The binder covered a patch on a glutaredoxin domain-containing protein from Bacilli where beta strands lie beside a helix. The patch offered backbone groups for hydrogen bonding, a cluster of aromatic and aliphatic side chains, and several charged residues.

Target sequence: MAKKIDVVVWSKQGCSYCEEVKAYLQGQGITYRTVDVTHNDAFRDILDTKYGVRYVPVVEIGSSEDGVYKAVTELGLEHIKTALAIHLPTQV

The starting binder was a 122-residue nanobody: QVQLQESGGGLVQPGGSLRLSCAASGYTSNDAYENWVRQAPGEGREWVSGIEVRIGAIYYADSVKGRFTIARDNVKNTLYLLMDSLKSDDTAVYYCARFEFTIGFDSTNLYWGQGTQVTVSS

Folding the sequences together gives this model.
Amino acid sequence: MAKKIDVVVWSKQGCSYCEEVKAYLQGQGITYRTVDVTHNDAFRDILDTKYGVRYVPVVEIGSSEDGVYKAVTELGLEHIKTALAIHLPTQV
Amino acid sequence: QVQLQESGGGLVQPGGSLRLSCAASGYTSNDAYENWVRQAPGEGREWVSGIEVRIGAIYYADSVKGRFTIARDNVKNTLYLLMDSLKSDDTAVYYCARFEFTIGFDSTNLYWGQGTQVTVSS
Repeated sequence: MAKKIDVVVWSKQGCSYCEEVKAYLQGQGITYRTVDVTHNDAFRDILDTKYGVRYVPVVEIGSSEDGVYKAVTELGLEHIKTALAIHLPTQV
Repeated sequence: QVQLQESGGGLVQPGGSLRLSCAASGYTSNDAYENWVRQAPGEGREWVSGIEVRIGAIYYADSVKGRFTIARDNVKNTLYLLMDSLKSDDTAVYYCARFEFTIGFDSTNLYWGQGTQVTVSS
């Protein structure tokens, strides 16, 4: 069986770029999970600890089977597309 | 419905140690972070440590790194915080908090315990 890609989107309410990222993933048929930090600013400390940023969106892409994830913290949908290409070998 | 109950707080001298526990009841998913968050009097909440339950990845705030150890018993669904080399700055109510991931576009489910007091006497 091919490994299933695992995508986690750190997001908040009122974040238009967060919604753009989610829409892109949905349009690509990619299942993702959400961590919503609205009203939970203490949990932005997890992002800060892991990746050195407190802003959203942050997109973690990897495989839940081996626990290896890479985060996209750069602003711009092109960064998401590049990171997904690493994990989707049939995507040209 | 998940319920979280912390225990193990108390009064301790500087340099001392405590172990906090957080027992989860109800259905729990492995698609979650489980965390310790503390709140000192008159302060905001400060994240202390967390674990990604499915993969076992562990994270610490810089303020506690090297002194605190987070652990999870997956059979008992119990989260622990082993606190060593305690300082007066560690005095706070300690909460366990559980983020459950949702599939698709749903919001994250967030659960909090009622807290356990840790006091490090100056």

None of these nanobodies was made or assayed, so every structure and outcome here is computed. Numbering is sequential along each chain and follows no antibody scheme. Each substitution was made in the best design so far, called the reference, and was kept only if it improved on it.

## Round 1: I55L

Binder I55, in CDR2, only grazed target G67 and Y69. Consider I55L, which was predicted to worsen binding. The variant could not be placed on the target with confidence, a result that such faint original contacts did not explain.

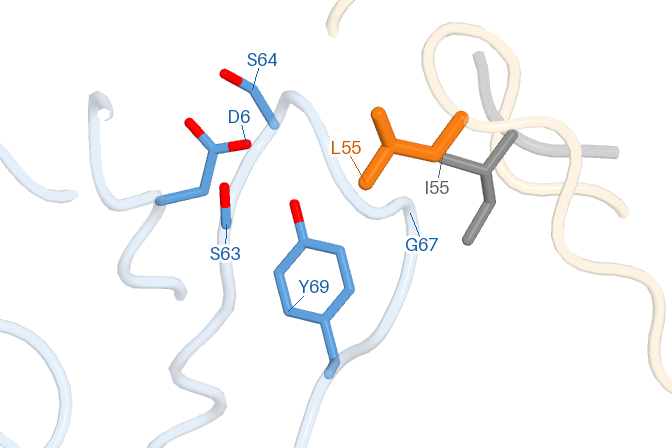
I55L with target D6, S63, S64, G67 and Y69, showing the old side chain in gray, the new one in orange and target residues in blue. In every panel, a dashed line is a polar contact in that particular model; the text follows the consensus of the predictions, so the two can differ.

## Round 2: Y59N

Binder Y59, also in CDR2, rested against target T49 and K50. In the modelled complex, Y59N was an affinity-reducing change. No reliable binding geometry emerged, possibly because asparagine was too small to cover the surface that the ring had covered.

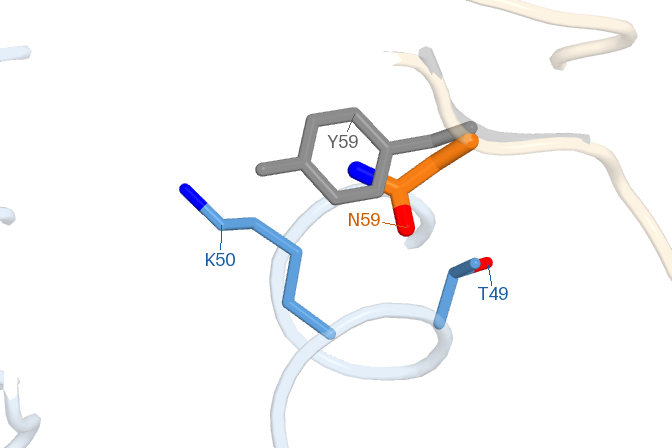
Y59N laid onto the earlier design's pose, with target T49 and K50.

## Round 3: F101L

Binder F101, in CDR3, lay against target R33 and V35. The prediction was that F101L strengthened binding greatly. Leucine kept both partners and also touched target V8. A smaller, branched side chain may have fitted these strands better than a flat ring. This variant became the reference.

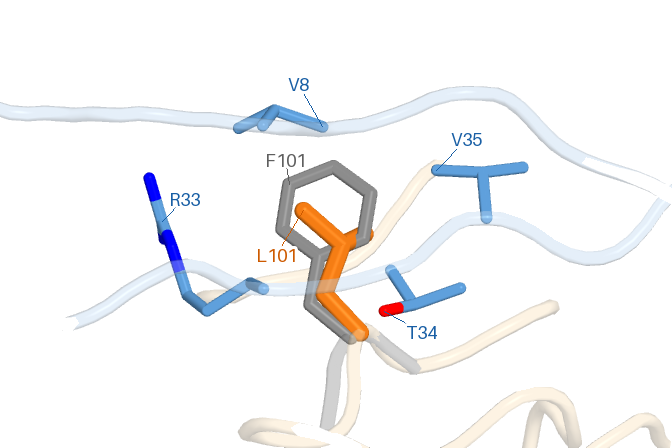
F101L with target V8, R33, T34 and V35.

## Round 4: D31N

Binder D31, in CDR1, leaned on target R33 and formed a salt bridge with it. The D31N variant was computed to bind less tightly than the reference. Asparagine still touched the arginine but could not pair with its charge, which probably explained the loss. A salt bridge appeared between binder R54 and target D6 without making up the difference.

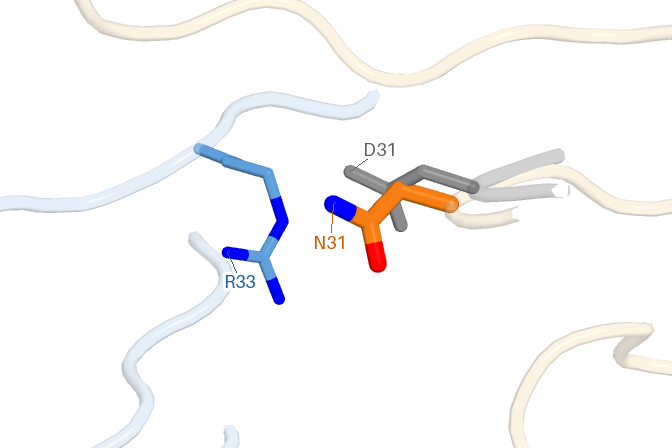
D31N beside target R33.

## Round 5: S107N

The change was S107N, at a CDR3 position that just brushed target D36. The predicted hold on the target was neither appreciably tighter nor looser. Asparagine made the same glancing contact, suggesting that neither side chain contributed much, and the serine stayed.

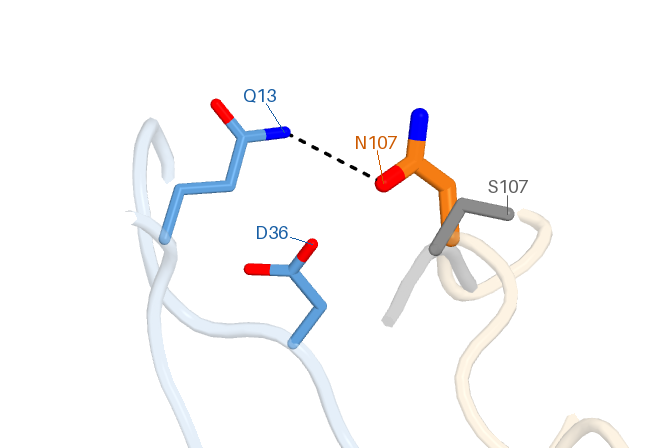
S107N with target Q13 and D36.

## Round 6: Y33F

Binder Y33, in CDR1, sat against target W10 and I46 and hydrogen-bonded to target K50. In the Y33F variant, modelled binding was far weaker than in the reference. Phenylalanine preserved the ring contacts but lost the hydrogen bond, so the hydroxyl was probably the important part. The bridge from binder R54 to target D6 appeared here too.

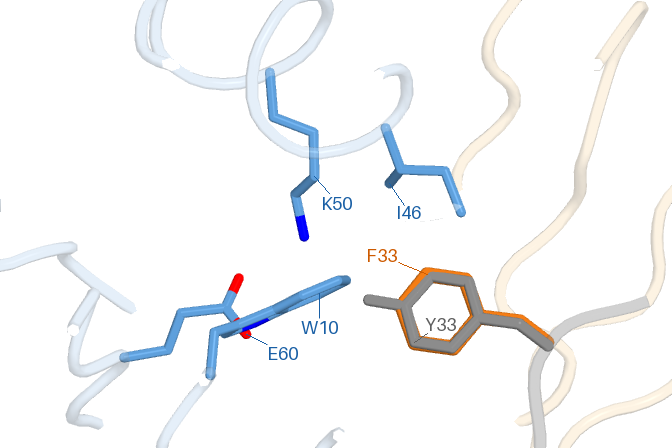
Y33F with target W10, I46, K50 and E60.

## Round 7: E52I

Binder E52, in CDR2, formed a salt bridge with the same target K50. Replacing it gave E52I, which was expected to worsen binding sharply. The model no longer settled on a convincing complex. The likely cost was replacing the lysine's charge partner with a hydrocarbon.

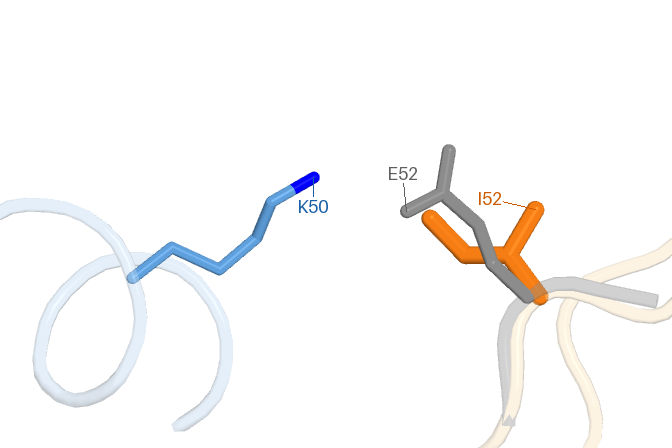
E52I laid onto the earlier design's pose, with target K50.

## Round 8: F99M

Binder F99, in CDR3, nestled among target V35, F43 and I46. For the computed complex, F99M was roughly affinity-neutral. Methionine retained target V35 and F43 but lost I46. A flexible, fairly large hydrophobic residue apparently did much of the ring's job, though the reference kept F99.

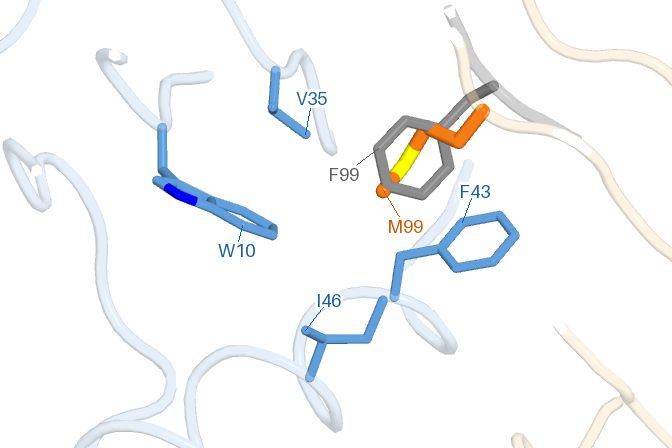
F99M with target W10, V35, F43 and I46.

## Round 9: D106Q

Binder D106, in CDR3, made a salt bridge with target K22 but also sat near the negative charge of target E19. The calculation suggested that D106Q strengthened binding.

Both charge interactions disappeared, and the backbone of Q106 hydrogen-bonded to target T34. Binder T102 and G104 also gained hydrogen bonds to that threonine. Removing the charge may have relieved repulsion and let the loop settle along the target strand, outweighing the lost salt bridge. D106Q joined F101L in the reference.

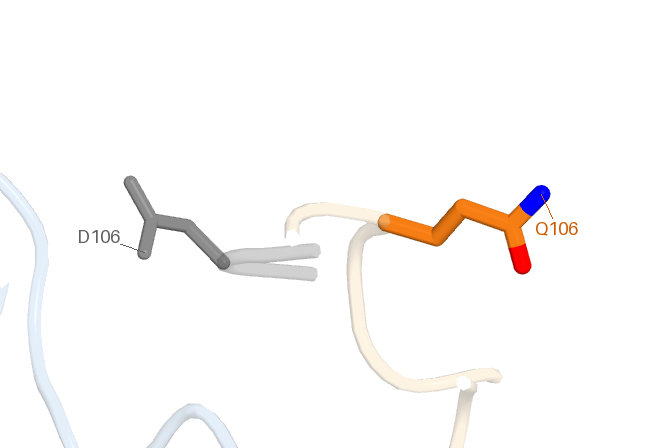
D106Q with the old binder laid onto the new pose and no target residue close enough to draw.

## Round 10: Y33F

In the updated reference, binder Y33 still contacted target W10 and I46 and hydrogen-bonded to K50. The Y33F complex was again predicted to hold together much less tightly. The ring contacts survived and the bond to the lysine did not. Binder F99 also lost a contact with target W10, and binder G104 a hydrogen bond to target T34. The same result in two backgrounds reinforced the case for the hydroxyl.

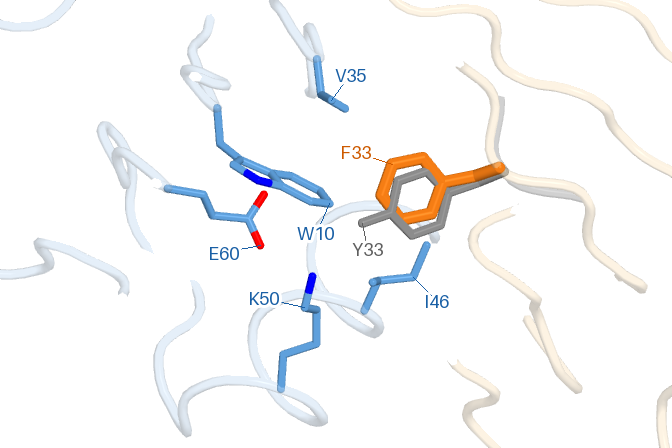
Y33F with target W10, V35, I46, K50 and E60.

## Round 11: L101F

L101F restored the starting residue where binder L101 touched target V8, R33 and V35. The modelled effect was a looser hold. Phenylalanine reached the same residues, so touching V8 could not alone explain leucine's advantage. Binder F99 lost target W10, while binder T102 lost a hydrogen bond to target T34 and binder T108 gained one. The ring may have nudged CDR3 into a poorer fit.

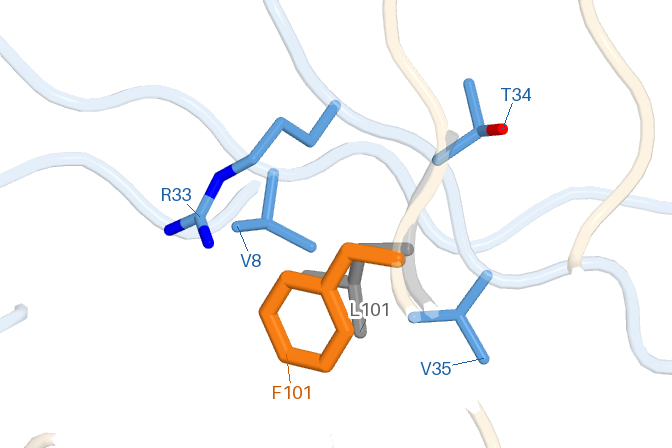
L101F with target V8, R33, T34 and V35.

## Round 12: N35M

Binder N35, in CDR1, lay against target F43. With N35M, the computed association was weaker than in the reference. Methionine reached target I46 as well as F43, but binder F99 lost target W10 and I46, and binder Q106 lost its bond to target T34. The longer side chain plausibly gained its contact by crowding F99.

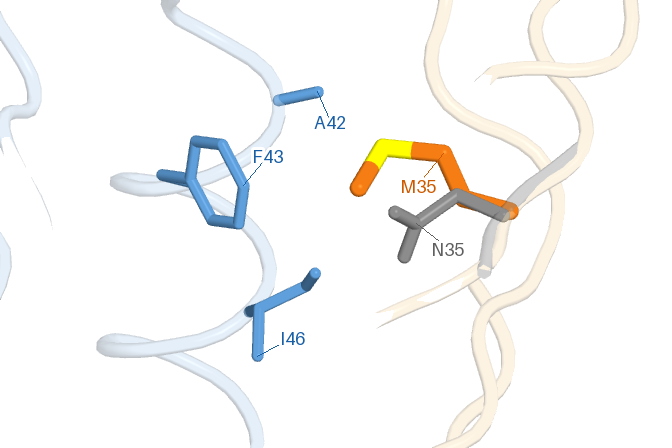
N35M with target A42, F43 and I46.

## Round 13: R54Y

In this reference, binder R54 of CDR2 formed a salt bridge with target D6 while lying near the positive target R33. Consider R54Y, which left predicted binding about the same. Tyrosine made no consistent target contact. Losing an attraction and a repulsion together may have cancelled out, and R54 stayed.

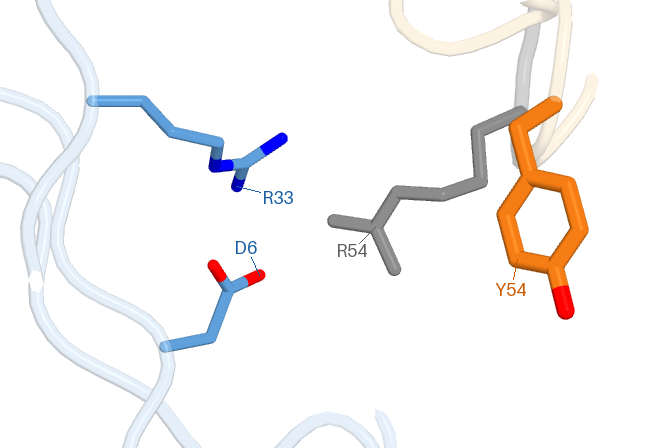
R54Y with target D6 and R33.

## Round 14: F99T

Binder F99 now touched target W10, V35, F43 and I46. In the model, F99T was an affinity-reducing substitution. Threonine retained only F43. Binder Y33 picked up a contact with that target ring as binder N35 lost its own, and binder T102 lost hydrogen bonds to target T34. Threonine was probably too small and polar for a space that methionine had filled adequately.

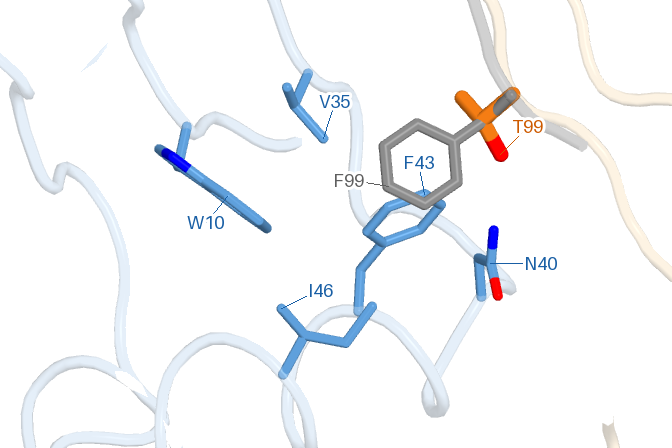
F99T with target W10, V35, N40, F43 and I46.

## Round 15: F99L

F99L put leucine in place of the same binder ring, among target W10, V35, F43 and I46. The prediction was that it left binding essentially unchanged.

Like methionine, leucine kept target V35 and F43. Binder T102 and Q106 lost hydrogen bonds to target T34, while binder T108 gained one. Binder V37 and L110 gained contacts with target F43 and N40, respectively. Hydrophobic bulk seemed to matter more here than aromaticity, but with no gain, F99 remained.

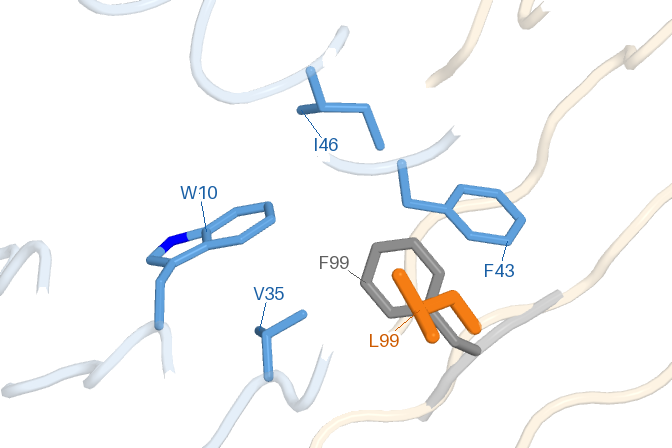
F99L with target W10, V35, F43 and I46.

## Round 16: N35R

N35R replaced the binder asparagine next to target F43 with arginine. This variant was computed to bind far less tightly than the reference. It had no dependable docked arrangement, presumably because a long, charged side chain was hard to accommodate against the hydrophobic patch.

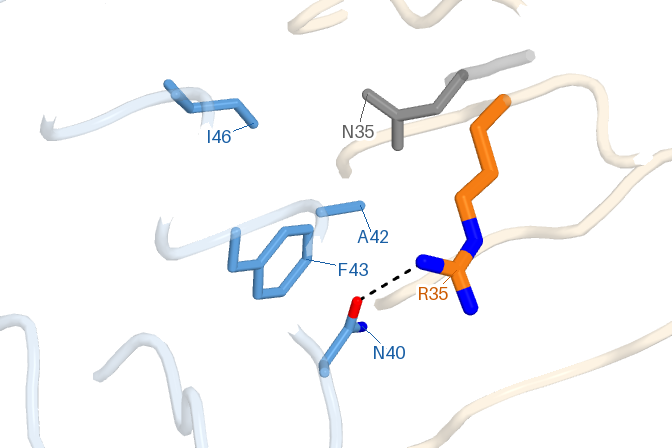
N35R with target N40, A42, F43 and I46.

## Round 17: N35V

The change was N35V, again at the binder residue resting on target F43. The expected effect was a looser grip. Valine only skimmed target I46, and binder W47, F99 and W112 lost contact with target A42, W10 and F43, respectively. Its branched shape may have disturbed the surrounding packing. As with methionine, extra hydrophobicity did not help.

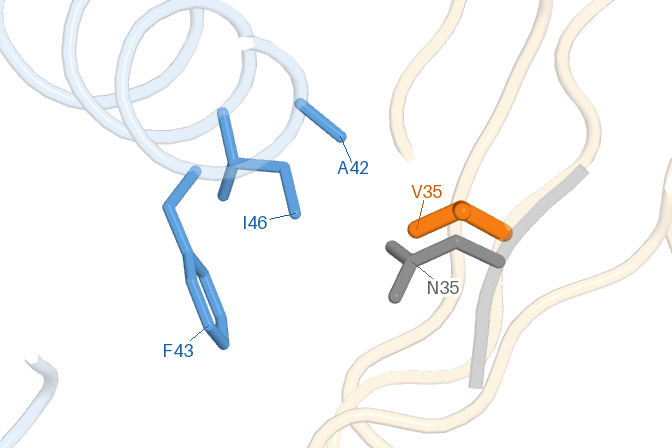
N35V with target A42, F43 and I46.

## Round 18: L110Y

Binder L110, in CDR3, contacted target F43. In the L110Y variant, predicted binding was stronger than in the reference. Tyrosine lay against target N40 and F43 and hydrogen-bonded to the backbone of target D36. Binder V37 also gained contact with target F43, and binder T108 bonded to the backbone of target T34. Tyrosine likely suited this spot by keeping the hydrophobic contact while reaching a polar partner. The substitution was kept.

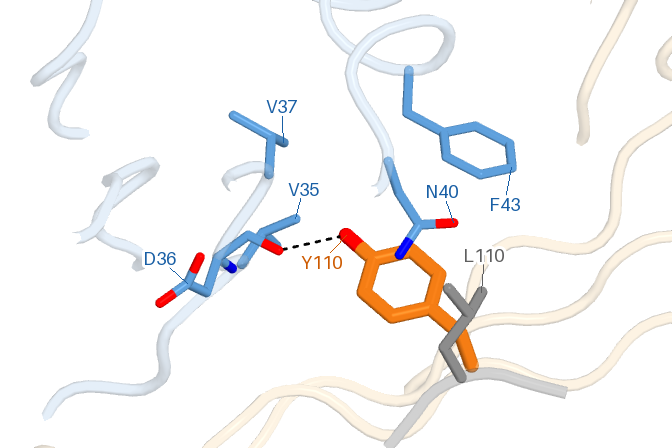
L110Y with target V35, D36, V37, N40 and F43.

## What the predictions favored

The best design overall was F101L+D106Q+L110Y, with a confidently modelled interface and far better predicted binding than the start.

Final sequence: QVQLQESGGGLVQPGGSLRLSCAASGYTSNDAYENWVRQAPGEGREWVSGIEVRIGAIYYADSVKGRFTIARDNVKNTLYLLMDSLKSDDTAVYYCARFELTIGFQSTNYYWGQGTQVTVSS

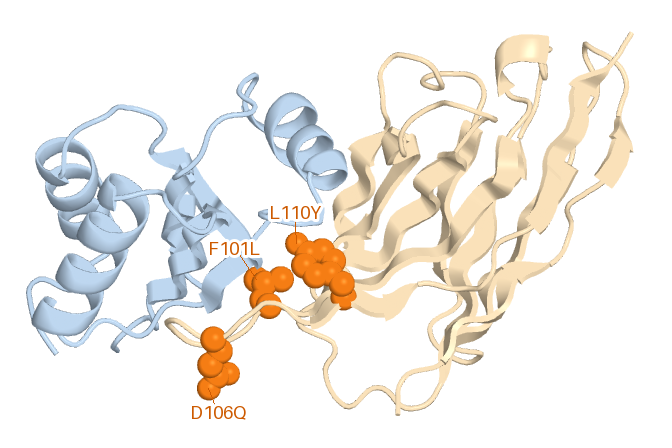
The whole final complex, with the target in pale blue, the binder in pale orange and side chains that differ from the start as orange spheres.

The predictions favored a binder that closely fitted the hydrophobic patch around target F43 and I46. That meant a sizeable nonpolar residue at binder position 99 (phenylalanine, methionine or leucine), the compact asparagine at 35 and tyrosine at 110. Binder V37, W47, A97 and W112 also surrounded target F43, although they were never varied. Along the target strands, leucine was preferred to phenylalanine at binder position 101, and neutral glutamine to aspartate at 106, with CDR3 hydrogen-bonded to target T34.

Among the target's charged residues, R33 was best paired with binder D31, and K50 with the charge of binder E52, the hydroxyl of Y33 and the ring of Y59. Binder positions 54 and 107 each tolerated the one alternative tried, while 55 preferred isoleucine to leucine for unclear reasons. The changes to avoid, by these predictions, were stripping target R33 or K50 of those partners, putting a small polar residue at binder position 99, and placing a long, charged or beta-branched side chain at binder position 35.